# Fitting a minibinder to a retroviral RNase H domain

How can a small protein cover a surface where aromatic and aliphatic side chains lie among charged ones? Burying nonpolar groups is usually favorable, but a charge stripped of water needs a partner. A largely helical site on the RNase H type-1 domain of the Walleye dermal sarcoma virus Gag-Pol polyprotein poses this problem for a 65-residue minibinder. All structures and changes in binding here are computed, not measured.

Target sequence: PDPDMTLFSDGSYTTGRGGAAVVMHRPVTDDFIIIHQQPGGASAQTAELLALAAACHLATDKTVNIYTDSRYAYGVVHDFGHLWMHRGFVTSAGTPIKNHKEIEYLLKQIMKPKQVSVIKIEAHTKGVSMEVRGNAAADEAAKNAVF

Starting binder: SLNFPLMGPKEALARAIELRDKYKKKVDELEAMESSDKVQEDLAYYRDMLSIAKGDVAFFTKELQ

Predicted complex (target, then binder):
């Protein structure tokens, strides 16, 4: 079954400037449009977390496939997110984990879609598949998202 | 396909241990490889993930006490 939305999220961080973007695939025209750009925060990791969180938010109440080339963001949502949510329903204690604010925000947003699949793809590959073209479009949009 | 059902404390600890073991194995594999910029980049990433997993194991271990 096809999702309601197919999104590509990417973050960029170079020379002290971060950007985050979300690109949507339109299946009828088989093209890609930028549906979100924002600052990406203080690191490549925060840019990737913010991009994925924005994609989840934009897919509120929808079924969505969200593609990312970030092993970090993928690992957060697949490996640690469930445990972090379990800990995150209690008051923070001790030293916060790295990027905890962005992770908490992401974990709230990932609950907003009706159903979400986060799919990891390879960065910077060549080809003409939807996955390669969409990831390239998101990469470009994130790099251009600096304000 | 992401799903976050409630877990009991024993189930949360078991998952934390599984993740610690997963990341420890990956670190061990990378430490056995010939060094390169790529291997060092991967080690930095997986060591960070292992550190997080160890913290989760400690947290949920204490929660059961």
């Amino acid at each position: 079954p096809d999702p309601d939305m197919t999104l590509f999220s990417d973050g960029s961080y170079t020379t002290g400037r971060g950007g985050a973007a979300v690109v949507m695939h339109r299946p009828v025209t088989d093209d890609f449009i930028i549906i979100h750009q924002q600052p990406g925060g203080a690191s490549a990791q925060t840019a990737e977390l913010l991009a994925l969180a924005a994609a989840c938010h934009l897919a509120t109440d929808k079924t969505v496939n969200i593609y990312t080339d970030s092993r970090y963001a993928y690992g957060v949502v697949h490996d640690f997110g469930h445990l972090w949510m379990h800990r995150g329903f209690v008051t923070s204690a001790g030293t916060p984990i790295k990027n905890h604010k962005e992770i908490e925000y992401l974990l709230k947003q990932i609950m907003k879609p009706k159903q979400v699949s986060v799919i990891k793809i390879e960065a910077h590959t060549k080809g003409v598949s939807m996955e390669v073209r969409g990831n390239a479009a998101a990469d470009e949009a994130a790099k251009n998202a600096v304000f | 396909s992401l799903n976050f059902p409630l877990m009991g404390p024993k189930e949360a600890l078991a998952r934390a241990i599984e993740l610690r073991d997963k990341y420890k194995k990956k670190v061990d594999e990378l430490e056995a490889m010939e060094s390169s910029d790529k291997v060092q980049e991967d080690l930095a990433y997986y060591r960070d993930m292992l550190s997080i997993a160890k913290g989760d194991v400690a947290f949920f271990t204490k929660e059961l006490q």

Each trial makes substitutions in the parent, the best binder so far, and is compared with it.

## Trial 1

Does F4→H + F60→V leave predicted binding unchanged?

Prediction: No, binding goes down. In the binder's N-terminal loop, F4 lies against target H82, M85, I110 and M111, whereas histidine makes only a backbone hydrogen bond to H82. On binder helix 2, F60 covers target L83, H86 and R87, while valine finds no lasting partner. Either loss of aromatic packing could be responsible. The parent stays.

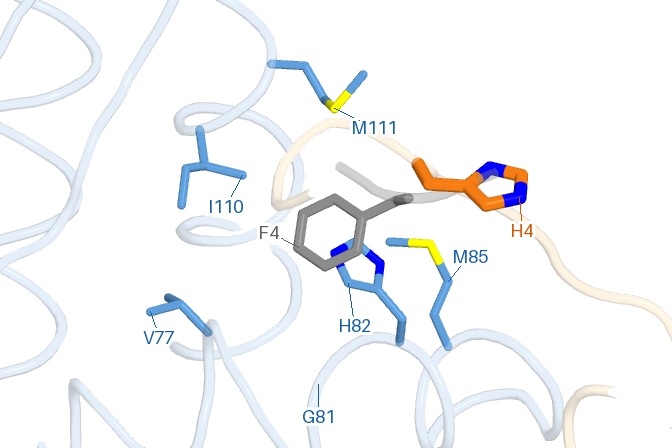
F4→H near target H82, M85, I110 and M111, with the old side chain gray, the new one orange and target residues blue. The close-ups each come from a single predicted structure, whose polar contacts are dashed; only those that persist from model to model count as bonds in the text.

## Trial 2

Does P5→Y + M7→L give better predicted affinity than the parent has?

Prediction: No, about equal affinity. Tyrosine reproduces the loop proline's contacts with target H82. Leucine keeps methionine's backbone hydrogen bond to target H86 and its contact with H82, trading packing against L83 for H86. Backbone bonds need no particular side chain, which may explain the tolerance. Neither substitution is kept.

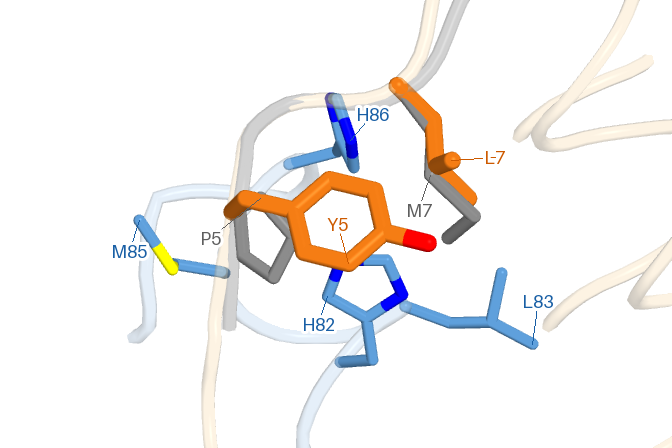
P5→Y + M7→L beside target H82, L83, M85 and H86.

## Trial 3

If the binder carries F60→Q + E63→T, does its modelled binding get stronger?

Prediction: No, it weakens instead. Glutamine only grazes target R87, where the phenyl ring spans L83, H86 and R87. Farther along helix 2, binder position 63 has no stable contact before or after, so the missing ring is the likelier cause. The parent stays.

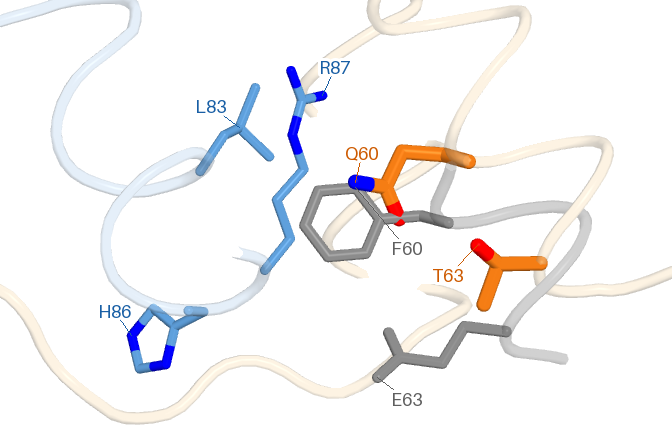
F60→Q + E63→T with target L83, H86 and R87.

## Trial 4

What does Y45→F + S51→A do to computed affinity?

Prediction: It raises it. On binder helix 2, phenylalanine still rests against target R71 and Y72 but lacks tyrosine's hydrogen bond to the R71 backbone. Neither residue at binder position 51 holds a target contact, although alanine generally favors helices. The contacts do not explain the gain, and neither substitution can be credited alone. Both pass into the new parent.

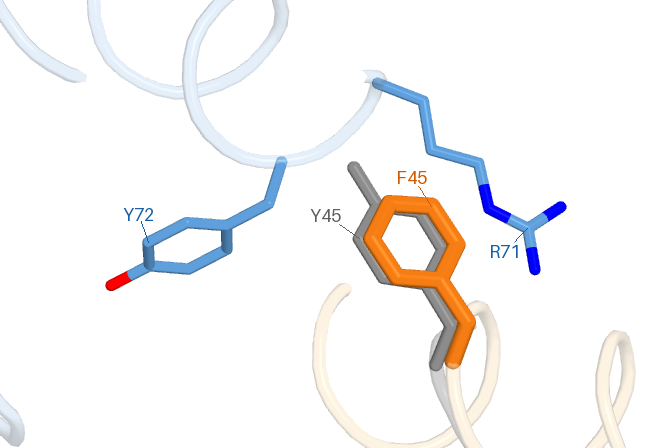
Y45→F beside target R71 and Y72.

## Trial 5

Does F4→H + F45→Y leave modelled binding unchanged?

Prediction: No, binding goes down sharply. Tyrosine restores the hydrogen bond to the target R71 backbone. Histidine touches target H82 but gives up M85, I110 and M111, and binder L2 loses its backbone pairing with target V116. As in trial 1, a polar ring at position 4 may loosen the loop, though it again has a companion substitution. Both are discarded.

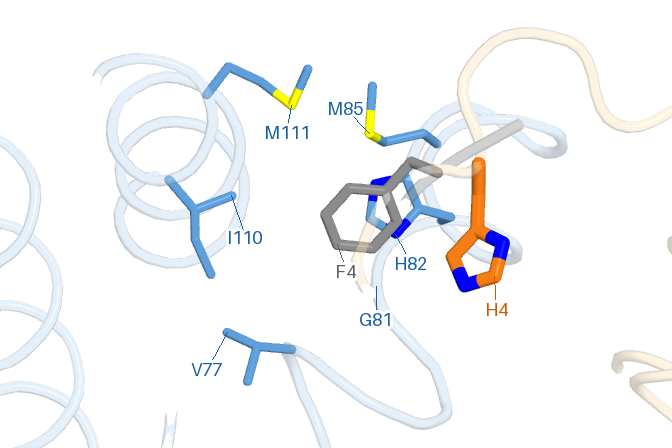
F4→H among target H82, M85, I110 and M111.

## Trial 6

Does G55→L give better computed affinity than the parent has?

Prediction: Yes, better affinity. Glycine on binder helix 2 scarcely reaches target R87, whereas leucine settles against target W84 and I97. This lone substitution probably helps by burying nonpolar surface that glycine leaves uncovered, and it may also steady the helix. L55 is carried forward.

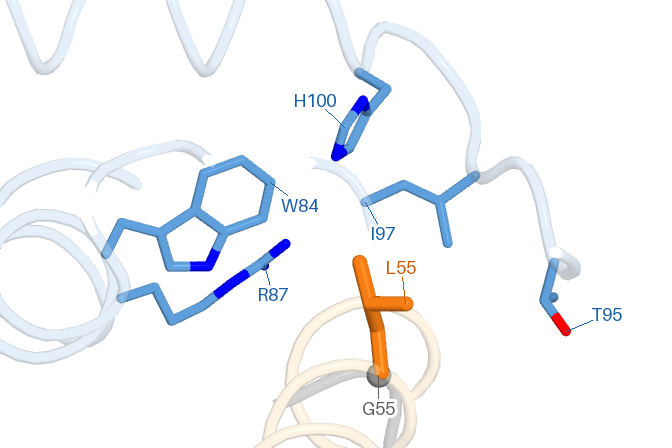
G55→L near target W84, R87 and I97, with the old binder superimposed on the new pose.

## Trial 7

If the binder carries A53→L + F60→Q, does its predicted binding get stronger?

Prediction: No, it weakens greatly. On helix 2, leucine meets target F80 just as alanine does. Glutamine replaces the ring's packing against target L83, H86 and R87 with a faint touch on L83, and binder L2 loses its backbone bond to target V116. Removing F60 is again suspect, but leucine's bulk may contribute. The parent stays.

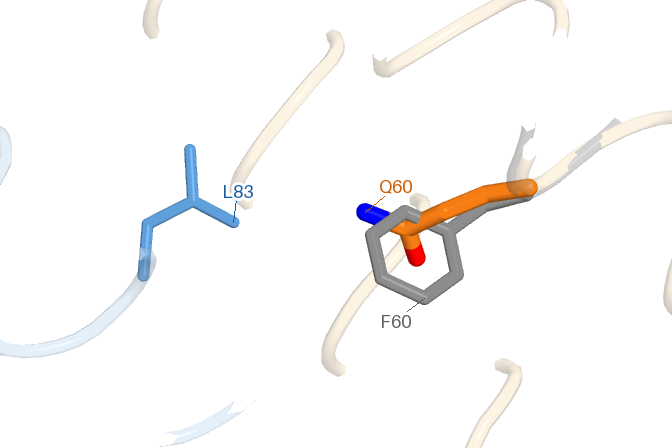
F60→Q near target L83, with the old binder superimposed on the new pose.

## Trial 8

What does P5→H + M7→S do to predicted affinity?

Prediction: It leaves it about unchanged. Both loop positions lose their hold, P5 on target H82 and M7 on target H82, L83 and H86. Between them, binder L6 picks up H82 and H86, perhaps compensating. Neither substitution is kept.

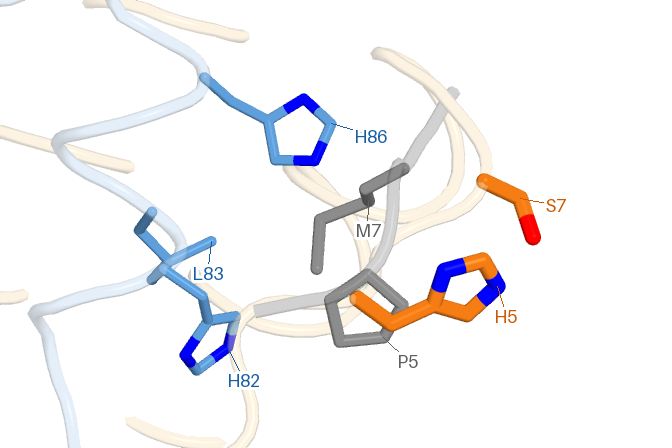
P5→H + M7→S with target H82, L83 and H86.

## Trial 9

Does L6→N + D56→S leave computed binding unchanged?

Prediction: No, binding goes up. In the loop, asparagine leans on target H86, whereas the parent's leucine has no steady partner. On helix 2, serine gives up aspartate's salt bridge to target R87, retains a hydrogen bond to target W84 and adds packing against it. A neutral group may be easier to bury beside tryptophan, but the two substitutions' effects cannot be separated. Both join the parent.

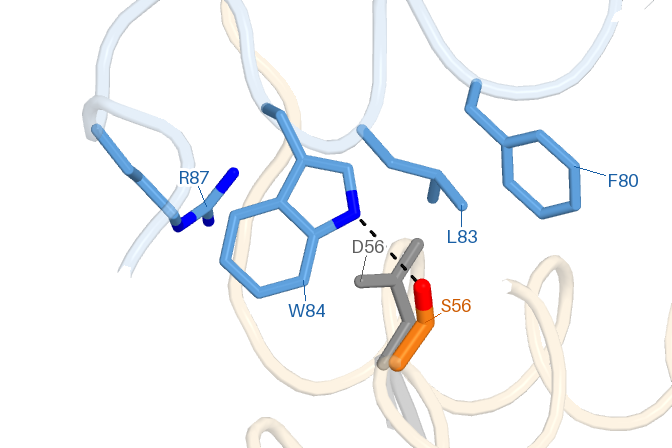
D56→S among target F80, L83, W84 and R87.

## Trial 10

Does P5→K + F45→Y give better modelled affinity than the parent has?

Prediction: No, about equal affinity. Lysine, like the loop proline, only brushes target H82 and H86. Either ring at binder position 45 lies against target R71 and Y72, here without a hydrogen bond. The hydroxyl seems to matter little, which cautions against crediting its removal for trial 4. The parent stays.

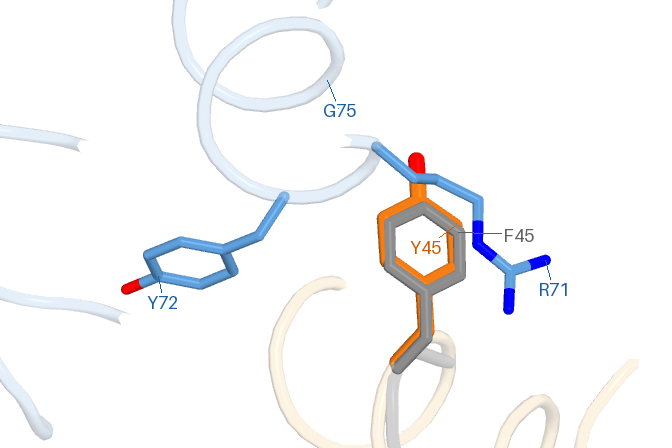
F45→Y beside target R71, Y72 and G75.

## Trial 11

If the binder carries S56→Y + E63→Q, does its predicted binding get stronger?

Prediction: No, binding stays about the same. On helix 2, tyrosine exchanges serine's contacts with target W84 for packing against F80, L83 and F89. Glutamine turns the salt bridge that binder E63 makes with target R87 in this parent into a hydrogen bond. Gains and losses may cancel, and position 56 apparently has room for a ring. Neither substitution is kept.

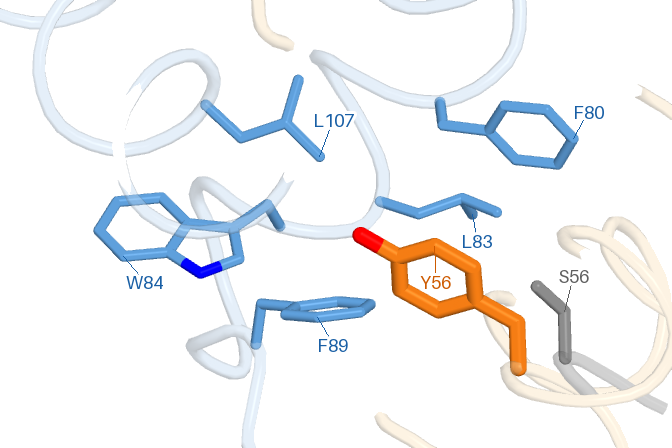
S56→Y among target F80, L83, W84 and F89.

## Trial 12

What does D42→N do to modelled affinity?

Prediction: It leaves it essentially unchanged. The salt bridge from binder helix 2 to target R71 becomes a hydrogen bond, and binder Y46 also engages that arginine. A neutral partner of similar length seems sufficient. The parent keeps D42.

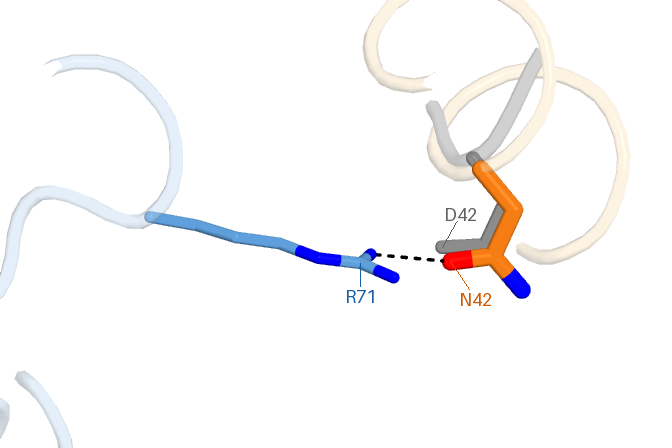
D42→N beside target R71.

## Trial 13

Does D42→Q leave predicted binding unchanged?

Prediction: No, binding goes down slightly. Glutamine also replaces the salt bridge to target R71 with a hydrogen bond. Since asparagine is tolerated, lost charge alone is an unlikely explanation, and the longer, more flexible side chain may cost more to hold in place. The parent stays.

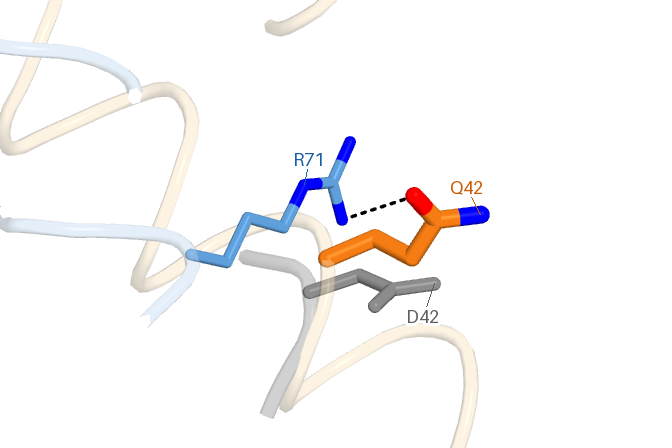
D42→Q beside target R71.

## Trial 14

Does P5→R + L55→G give better computed affinity than the parent has?

Prediction: No, poorer affinity. Arginine in the loop skims target H82 and H86 much as proline does. Glycine gives up leucine's packing against target W84, F89 and I97, leaving only marginal contact with T91, S92 and I97. Together with trial 6, this points to the missing leucine. Both substitutions are discarded.

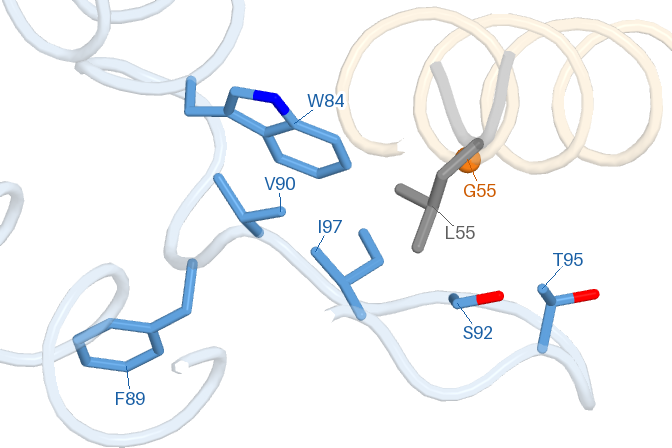
L55→G near target W84, F89, S92 and I97.

## What this target wants from a binder

The best design comes from trial 9. It carries L6→N + Y45→F + S51→A + G55→L + D56→S and is predicted to bind far better than the starting binder, with a confidently modelled interface.

Final sequence: SLNFPNMGPKEALARAIELRDKYKKKVDELEAMESSDKVQEDLAFYRDMLAIAKLSVAFFTKELQ

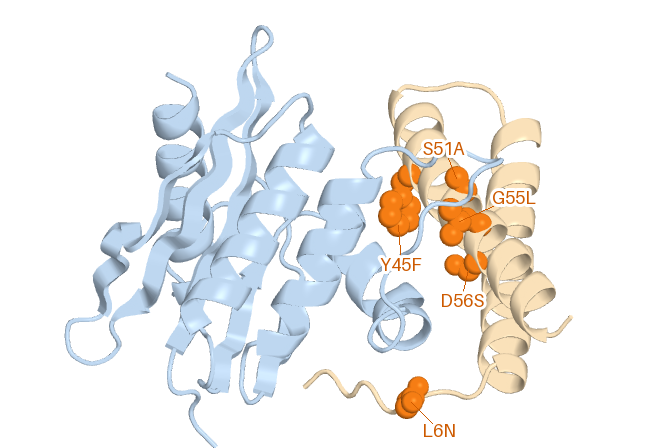
The final complex, with the target pale blue, the binder pale orange and side chains that differ from the start as orange spheres.

The predictions favor nonpolar coverage. The clearest case is leucine at binder position 55, against target W84, F89 and I97. They also favor binder F4, against target H82, M85 and I110, and binder F60, against target L83, W84 and R87, although these rings are replaced only in paired substitutions.

Elsewhere the predictions allow more choice. Binder position 45 accepts phenylalanine or tyrosine beside target R71 and Y72, and position 42 suits a short polar partner for R71. Asparagine at 6 with serine at 56 is favored as a pair, while positions 5 and 7 appear tolerant. Binder L2, L19, K22, Y23 and I52 also line the modelled interface, but their preferences are untested.

The predictions argue against glycine at binder position 55, against smaller or more polar replacements for the rings at 4 and 60 and, mildly, against lengthening position 42 to glutamine.